Side-chain swaps in a minibinder against an aspartyl protease

The target is an aspartyl protease from Fibrobacteraceae, or possibly one domain of it.

Target sequence: MPLVITESFNLDTNLLCSPCLVYDPLTGNSCHAKAIWDTGATLSCISPNIAKTLNLSAVGTTTNHTANGSTASNKHIVDIAIGNIRFQKIAVTAPPLPDDFVLIGMDLIGLGKFTVQNMNENGEVKKVLTLELP

Starting minibinder: MKKLKKKYFLDKDENGRPVVNGIADILENPKDTFDKKYLIALLKKSIKTASPENKEIYKESIEIVKAQ

In silico complex, binder last:
């Protein structure tokens, strides 16, 4: 049986944003976060606020190149739980994302079949996202 | 140097939730950026709750870290 994440959104949403939990895999501590599905991100990311809340140890650093120049950000190892699936031991960066945002990038999206489609459910049209893992 | 057979593998967490594990991807990235003591501690913790098949993956992962 394939592993599937399914999320439904209002038709008018411009942001595919799912609730998630981020864990420090060493301590088991977690915090709630907002996962943005982002096919434009090469690697998944967490906000620095999440790293601070969980008191995560940095396992390295990376340099982000933007229109405003270069910035350094920490690298961490986390678990991310979305829907019924837990992604364990995922290397993430901590770029200057606001609040409690997480980006779910192509490192995770690319593991399976990713679809976003409008569906009519009992007279109400919804955006439905699926990620089906092999 | 041997590499793990799977880039990502399935397991279950302590609550029975399906897990997709990314340790192989971590081990294949630039090694100078990873804290060996942190990785070994994490892998040893993971062995305690892993299935027999996945315990072997974690044991192989520890040896890969030690060899670096």
């Amino acid at each position: 049986m394939p592993l599937v994440i399914t999320e439904s959104f209002n038709l008018d949403t411009n942001l595919l944003c799912s609730p998630c939990l981020v864990y420090d895999p060493l301590t088991g501590n977690s915090c709630h976060a907002k996962a943005i599905w982002d096919t434009g991100a090469t690697l998944s990311c967490i906000s620095p606020n999440i790293a601070k809340t969980l008191n995560l140890s940095a396992v390295g650093t990376t340099t982000n190149h933007t229109a405003n120049g270069s910035t350094a950000s920490n690298k961490h190892i986390v678990d991310i739980a979305i829907g019924n699936i837990r992604f364990q031991k995922i290397a993430v960066t901590a770029p200057p994302l606001p609040d409690d945002f997480v980006l779910i990038g192509m490192d995770l999206i690319g593991l399976g079949k990713f679809t976003v489609q409008n569906m009519n459910e009992n007279g109400e049209v919804k955006k439905v996202l699926t990620l089906e893992l092999p | 140097m041997k590499k793990l057979k799977k880039k990502y593998f399935l397991d279950k967490d302590e609550n029975g939730r399906p897990v997709v594990n990314g340790i192989a991807d971590i081990l294949e990235n630039p090694k100078d950026t990873f804290d060996k003591k942190y990785l070994i501690a994490l892998l040893k913790k993971s062995i305690k709750t892993a299935s027999p098949e996945n315990k072997e993956i974690y044991k192989e992962s520890i040896e890969i870290v030690k060899a670096q």

Every structure and change in binding described here is a computer prediction, not a measurement.

1. The first candidate makes three swaps in the binder's second helix: A41->V, L42->Y and S46->A. A41 grazes target L26, L42 packs against target P25, L26, I77 and K89, and S46 hydrogen-bonds to that lysine. Predicted affinity falls sharply, so the start remains the working design. No reliable pose emerges. Tyrosine may crowd the leucine's site, and alanine cannot make the serine's bond.

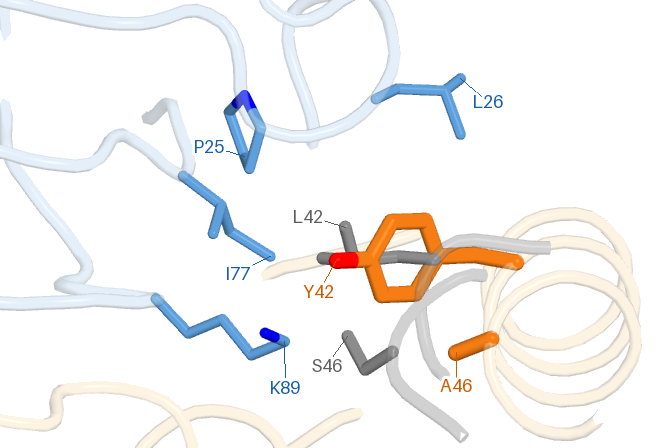
L42->Y and S46->A laid onto the earlier pose near target P25, L26, I77 and K89, with old side chains gray, new ones orange and target residues blue. Here and below, any dashes link polar atoms that lie close in one sampled model; the text follows the consensus of the predictions, so the two can differ.

2. L10->K changes a first-strand residue touching target L3. V20->I changes a second-strand residue that meets target F87 and makes backbone hydrogen bonds with target R86 and Q88. The candidate ranks higher and becomes the working design. K10 still touches L3 and bonds to the backbone of target P134, while I20 keeps the strand pairing and also reaches L3. Either addition could explain the gain.

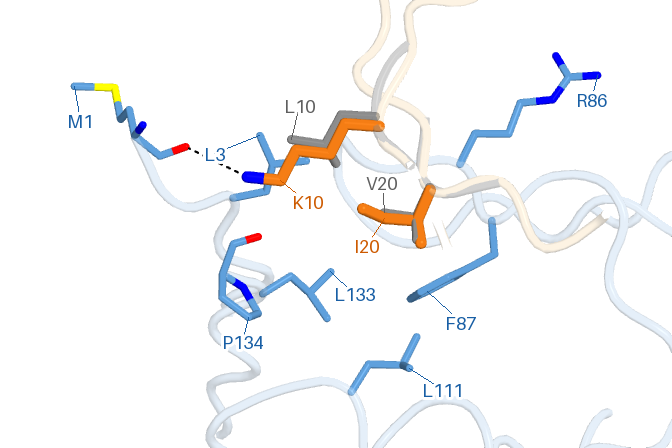
V20->I and L10->K near target L3, R86, F87 and P134.

3. R17->Q replaces an arginine lying along target N84, I85 and R86, and F34->Y alters a loop ring resting on target V59, K75 and I77. The pair scores far below the working design. Q17 loses steady contact, Y34 keeps only V59, and binder D13 loses its salt bridge to target R86. The added hydroxyl may suit this largely nonpolar patch poorly.

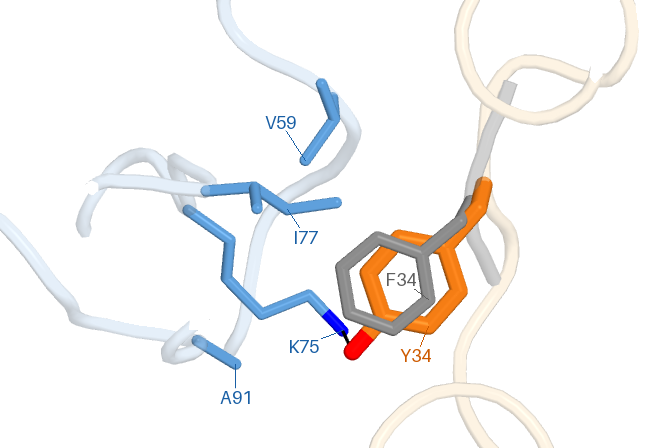
F34->Y beside target V59, K75, I77 and A91.

4. Next come V19->A, D32->W and A41->L. V19 lies against target R86 and Q88, loop residue D32 forms a salt bridge with target K75, and A41 skims target L26. Predicted affinity rises, and all three swaps are carried forward. W32 spreads over target L43, K75 and A91, and binder T33 gains a hydrogen bond to K75. Since A19 and L41 contact the same residues as before, the broad indole is the likeliest contributor.

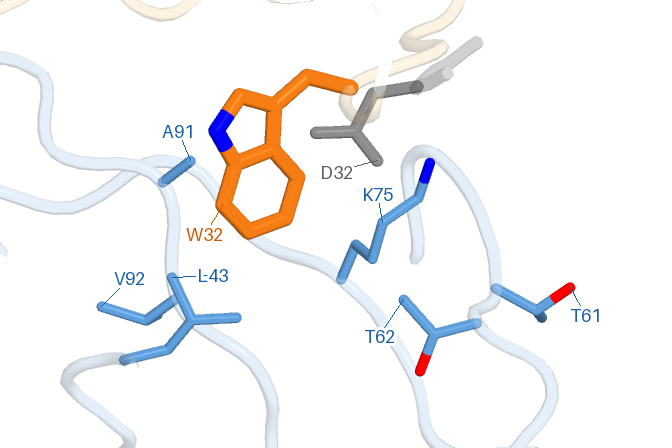
D32->W near target L43, K75 and A91.

5. R17->Q and F34->Y return, now with W32->D. R17 lines target N84 through R86, while the two loop rings cover target L43, V59, K75, H76, I77 and A91. The candidate ranks lower and is set aside. Q17 holds its contacts this time, but Y34 again retains only V59, and D32 regains its salt bridge at the cost of L43 and A91. Lost aromatic packing is the probable cause.

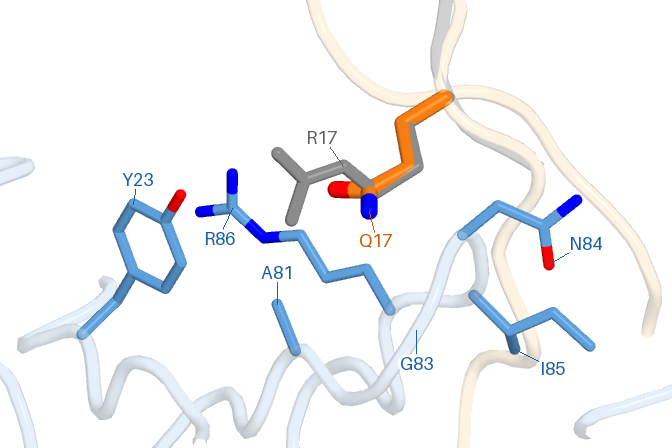
R17->Q beside target N84, I85 and R86.

6. A19->P changes the strand residue facing target R86 and Q88, and I23->L changes a first-helix residue packed on target K89. Predicted affinity falls a long way. P19 touches only Q88, L23 scarcely reaches K89, and binder K10 loses both its contacts. Proline lacks an amide hydrogen and constrains the backbone, so it may distort the strand.

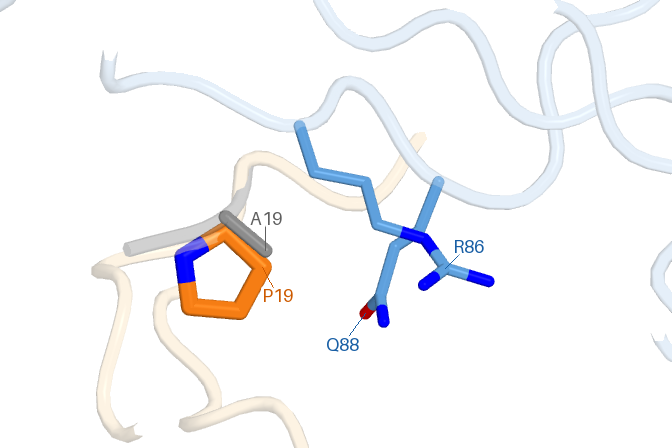
A19->P next to target R86 and Q88.

7. This candidate combines D13->W, G22->L and K45->Q. D13 pairs with the charge of target R86, G22 bonds backbone to backbone with target Q88, and K45 packs and hydrogen-bonds at target L26. It ranks much lower. W13 finds no stable partner, and L22 trades its backbone bond for contact with target A91. Q45 bonds to target P25 and K89 instead, but apparently cannot offset those losses.

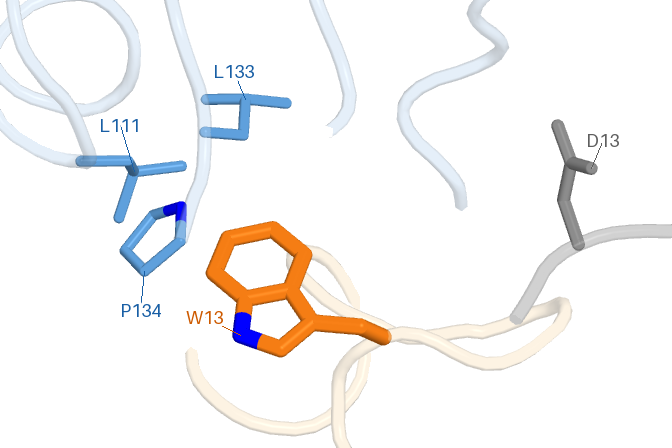
D13->W with the old binder laid onto the new pose, near target L111, L133 and P134.

8. K45->R lengthens the side chain at target L26, and Y58->A removes a third-helix ring touching target K89. Predicted affinity is essentially unchanged, and the working design stays. R45 adds contacts with target P25 and T27, whereas A58 makes none and binder S46 loses its bond to K89. Gains and losses may cancel, or neither position may matter much.

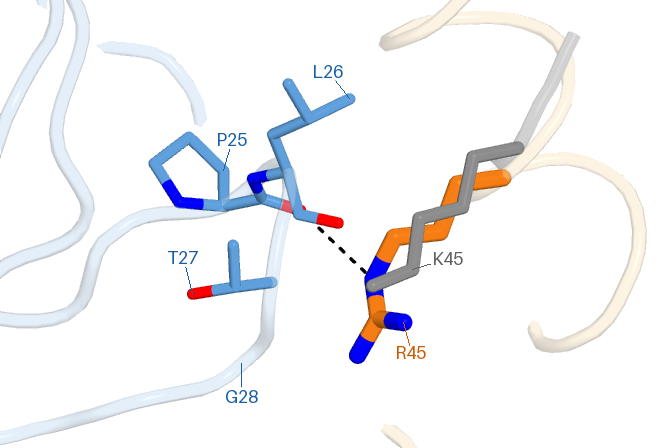
K45->R beside target P25, L26 and T27.

9. D13->E extends the acid paired with target R86, while Y38->A strips a second-helix ring from target L26, S57, V59 and I77. The result scores well below the working design. E13 keeps the charge yet loses the salt bridge, suggesting that length matters. A38 reaches only V59, probably leaving a gap.

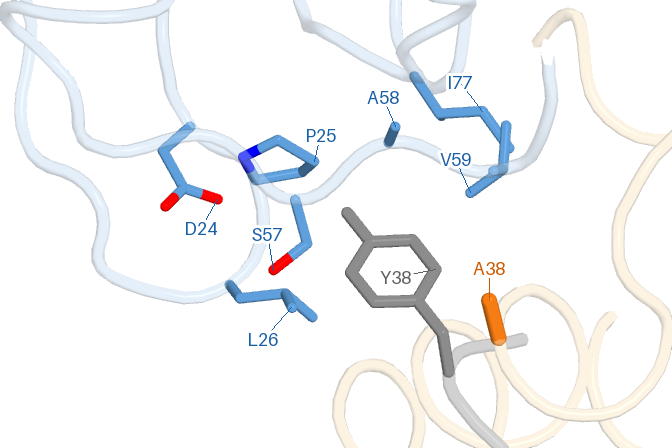
Y38->A near target L26, S57, V59 and I77.

10. R17->Y, Y38->W and Y58->D alter the residues at target N84 through R86, the patch around target V59, and target K89, respectively. Predicted affinity falls. Neither Y17 nor D58 holds a steady contact. W38 keeps target L26 and I77 but loses S57 and V59, so a larger ring does not seem to fill this site better.

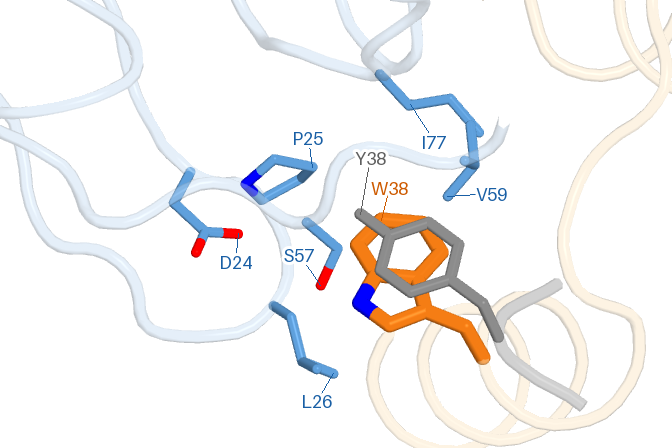
Y38->W among target L26, S57, V59 and I77.

11. D13->N neutralizes the partner of target R86, and I23->L moves the branch point of the side chain on target K89. This candidate ranks lower. N13 still touches R86 without a salt bridge, and L23 again only brushes K89. Both the aspartate's charge and the isoleucine's shape may be useful.

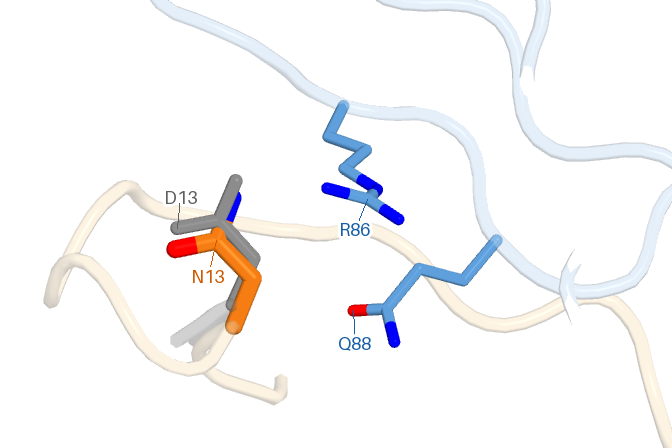
D13->N near target R86 and Q88.

12. D11->L replaces a first-strand residue just touching target Q88, and I26->R replaces a first-helix residue packed on target I77 and A91. Predicted affinity falls steeply, and the model cannot place the binder with confidence. Arginine plausibly disrupts this site by bringing charge into a nonpolar contact near target K89.

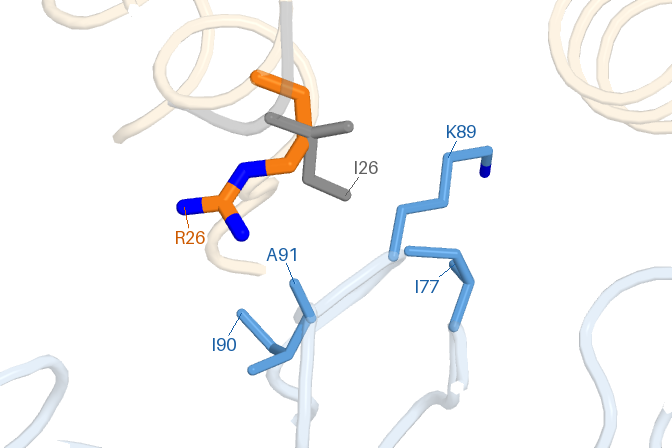
I26->R beside target I77, K89 and A91.

13. The swaps here are F34->Y, L42->I and Y58->I. F34 spans target V59, K75, H76, I77 and A91, L42 meets target P25, I77 and K89, and Y58 also touches K89. The candidate ranks far lower. Y34 barely reaches V59, I42 exchanges I77 for target L26, and I58 has no steady contact. Tyrosine at 34 has now shed packing in every setting tried, making it a strong suspect.

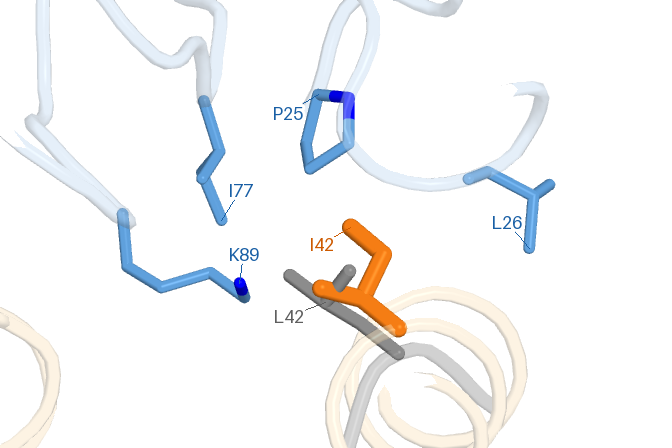
L42->I near target P25, L26, I77 and K89.

14. A19->L enlarges the residue on target R86 and Q88. It comes with K31->R, in the loop grazing target L43 and K75, and L39->I, at the fringe of target I77. Together they score below the working design. L19 and I39 keep the same partners and R31 settles on L43, while binder I20 shifts from target L3 to F87 and L133. These contacts offer no clear explanation.

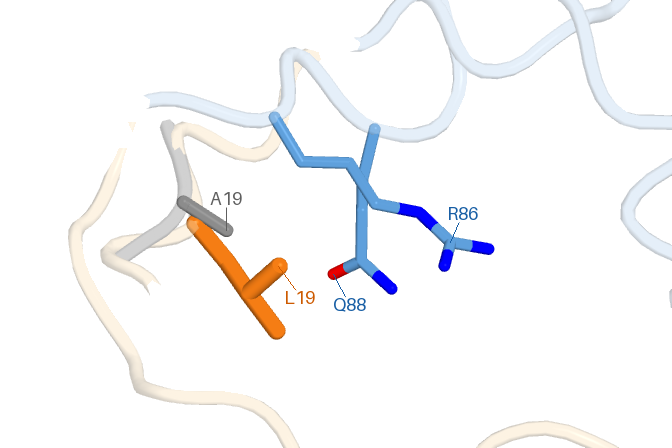
A19->L beside target R86 and Q88.

15. Y8->K, P18->E and L42->T each change a packing residue. Y8 rests on target L111, P18 touches target L3 and bonds to the backbone of target R86, and L42 meets target P25, I77 and K89. Predicted affinity falls heavily, with no trustworthy pose. Making three packing sites more polar at once probably costs too much hydrophobic contact.

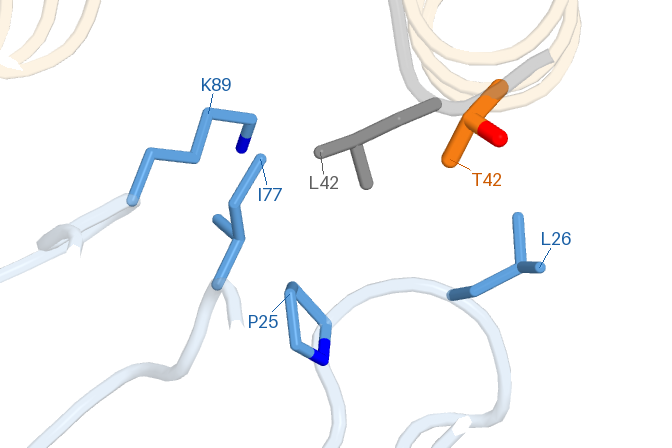
L42->T laid onto the earlier pose, near target P25, L26, I77 and K89.

16. A19->N changes the residue facing target R86 and Q88. D35->F changes a loop residue whose backbone bonds to target V59, and Y38->V shrinks the ring covering target L26, S57, V59 and I77. The candidate scores far below the working design and yields no dependable pose. Valine likely covers too little of the patch, though any of the three swaps could be responsible.

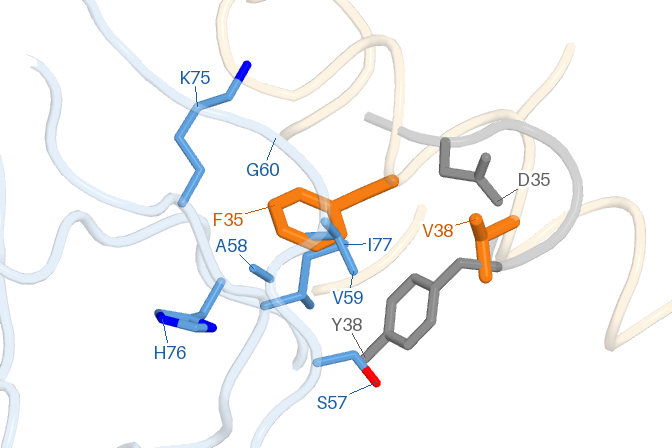
Y38->V and D35->F laid onto the earlier pose, near target S57, V59 and I77.

17. A24->P and E28->N change two first-helix residues with no steady target contact. The candidate ranks higher and becomes the working design. Neither new residue holds a contact, and binder Y58 leaves target K89, so the interface does not explain the gain. An effect on the helix's own shape is possible.

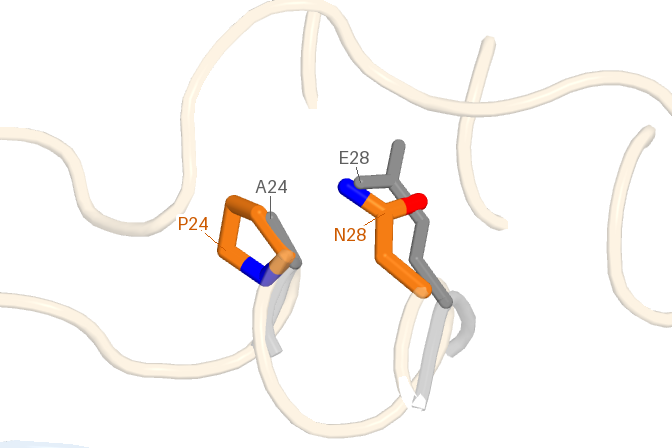
A24->P and E28->N, with no target residue close enough to be drawn.

18. F34->W enlarges the ring on target V59, K75, I77 and A91, and Y38->K replaces the ring on target L26, S57, V59 and I77. Predicted affinity falls, and neither swap is kept. W34 preserves all four contacts. K38 stays on V59 and bonds to the backbone of target A58 but gives up the rest, which points to position 38 as the likelier cause.

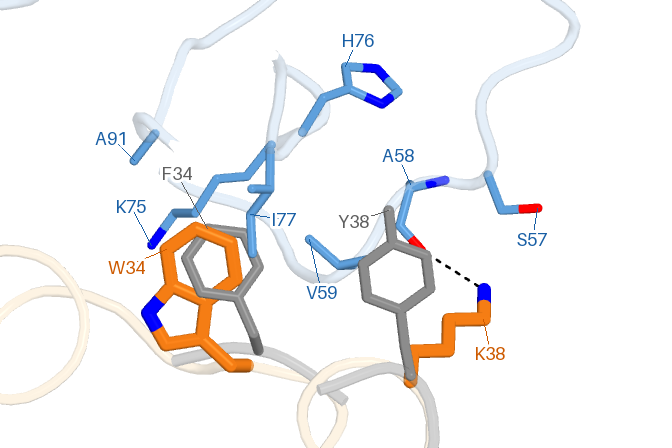
F34->W and Y38->K near target A58, V59, K75, I77 and A91.

The best design overall is candidate 17, which carries L10->K, V19->A, V20->I, A24->P, E28->N, D32->W and A41->L. Its modelled interface is confident, and its predicted affinity is far above that of the start.

Final sequence: MKKLKKKYFKDKDENGRPAINGIPDILNNPKWTFDKKYLILLLKKSIKTASPENKEIYKESIEIVKAQ

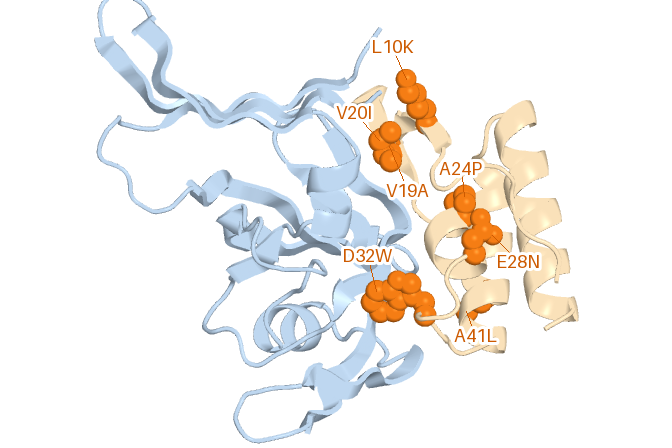
The final complex, with the target pale blue, the binder pale orange and side chains that differ from the start as orange spheres.

The predictions favor a binder that pairs its backbone with target R86 and Q88 through positions 18, 20 and 22. Around that strand they favor small alanine at 19, isoleucine at 20 and lysine at 10 against target L3, and aspartate at 13 for the charge of R86. They also favor broad packing across target L26, L43, V59, K75, I77, K89 and A91, supplied by binder W32, F34 and Y38 together with I23, I26 and L42.

Because every swap came in combination, single-position preferences remain inferences. The predictions argue against proline at 19, bulk at 22, charge at 26, tyrosine at 34, and replacing binder D13, Y38 or L42. Binder Y58 appears dispensable for contact with this target.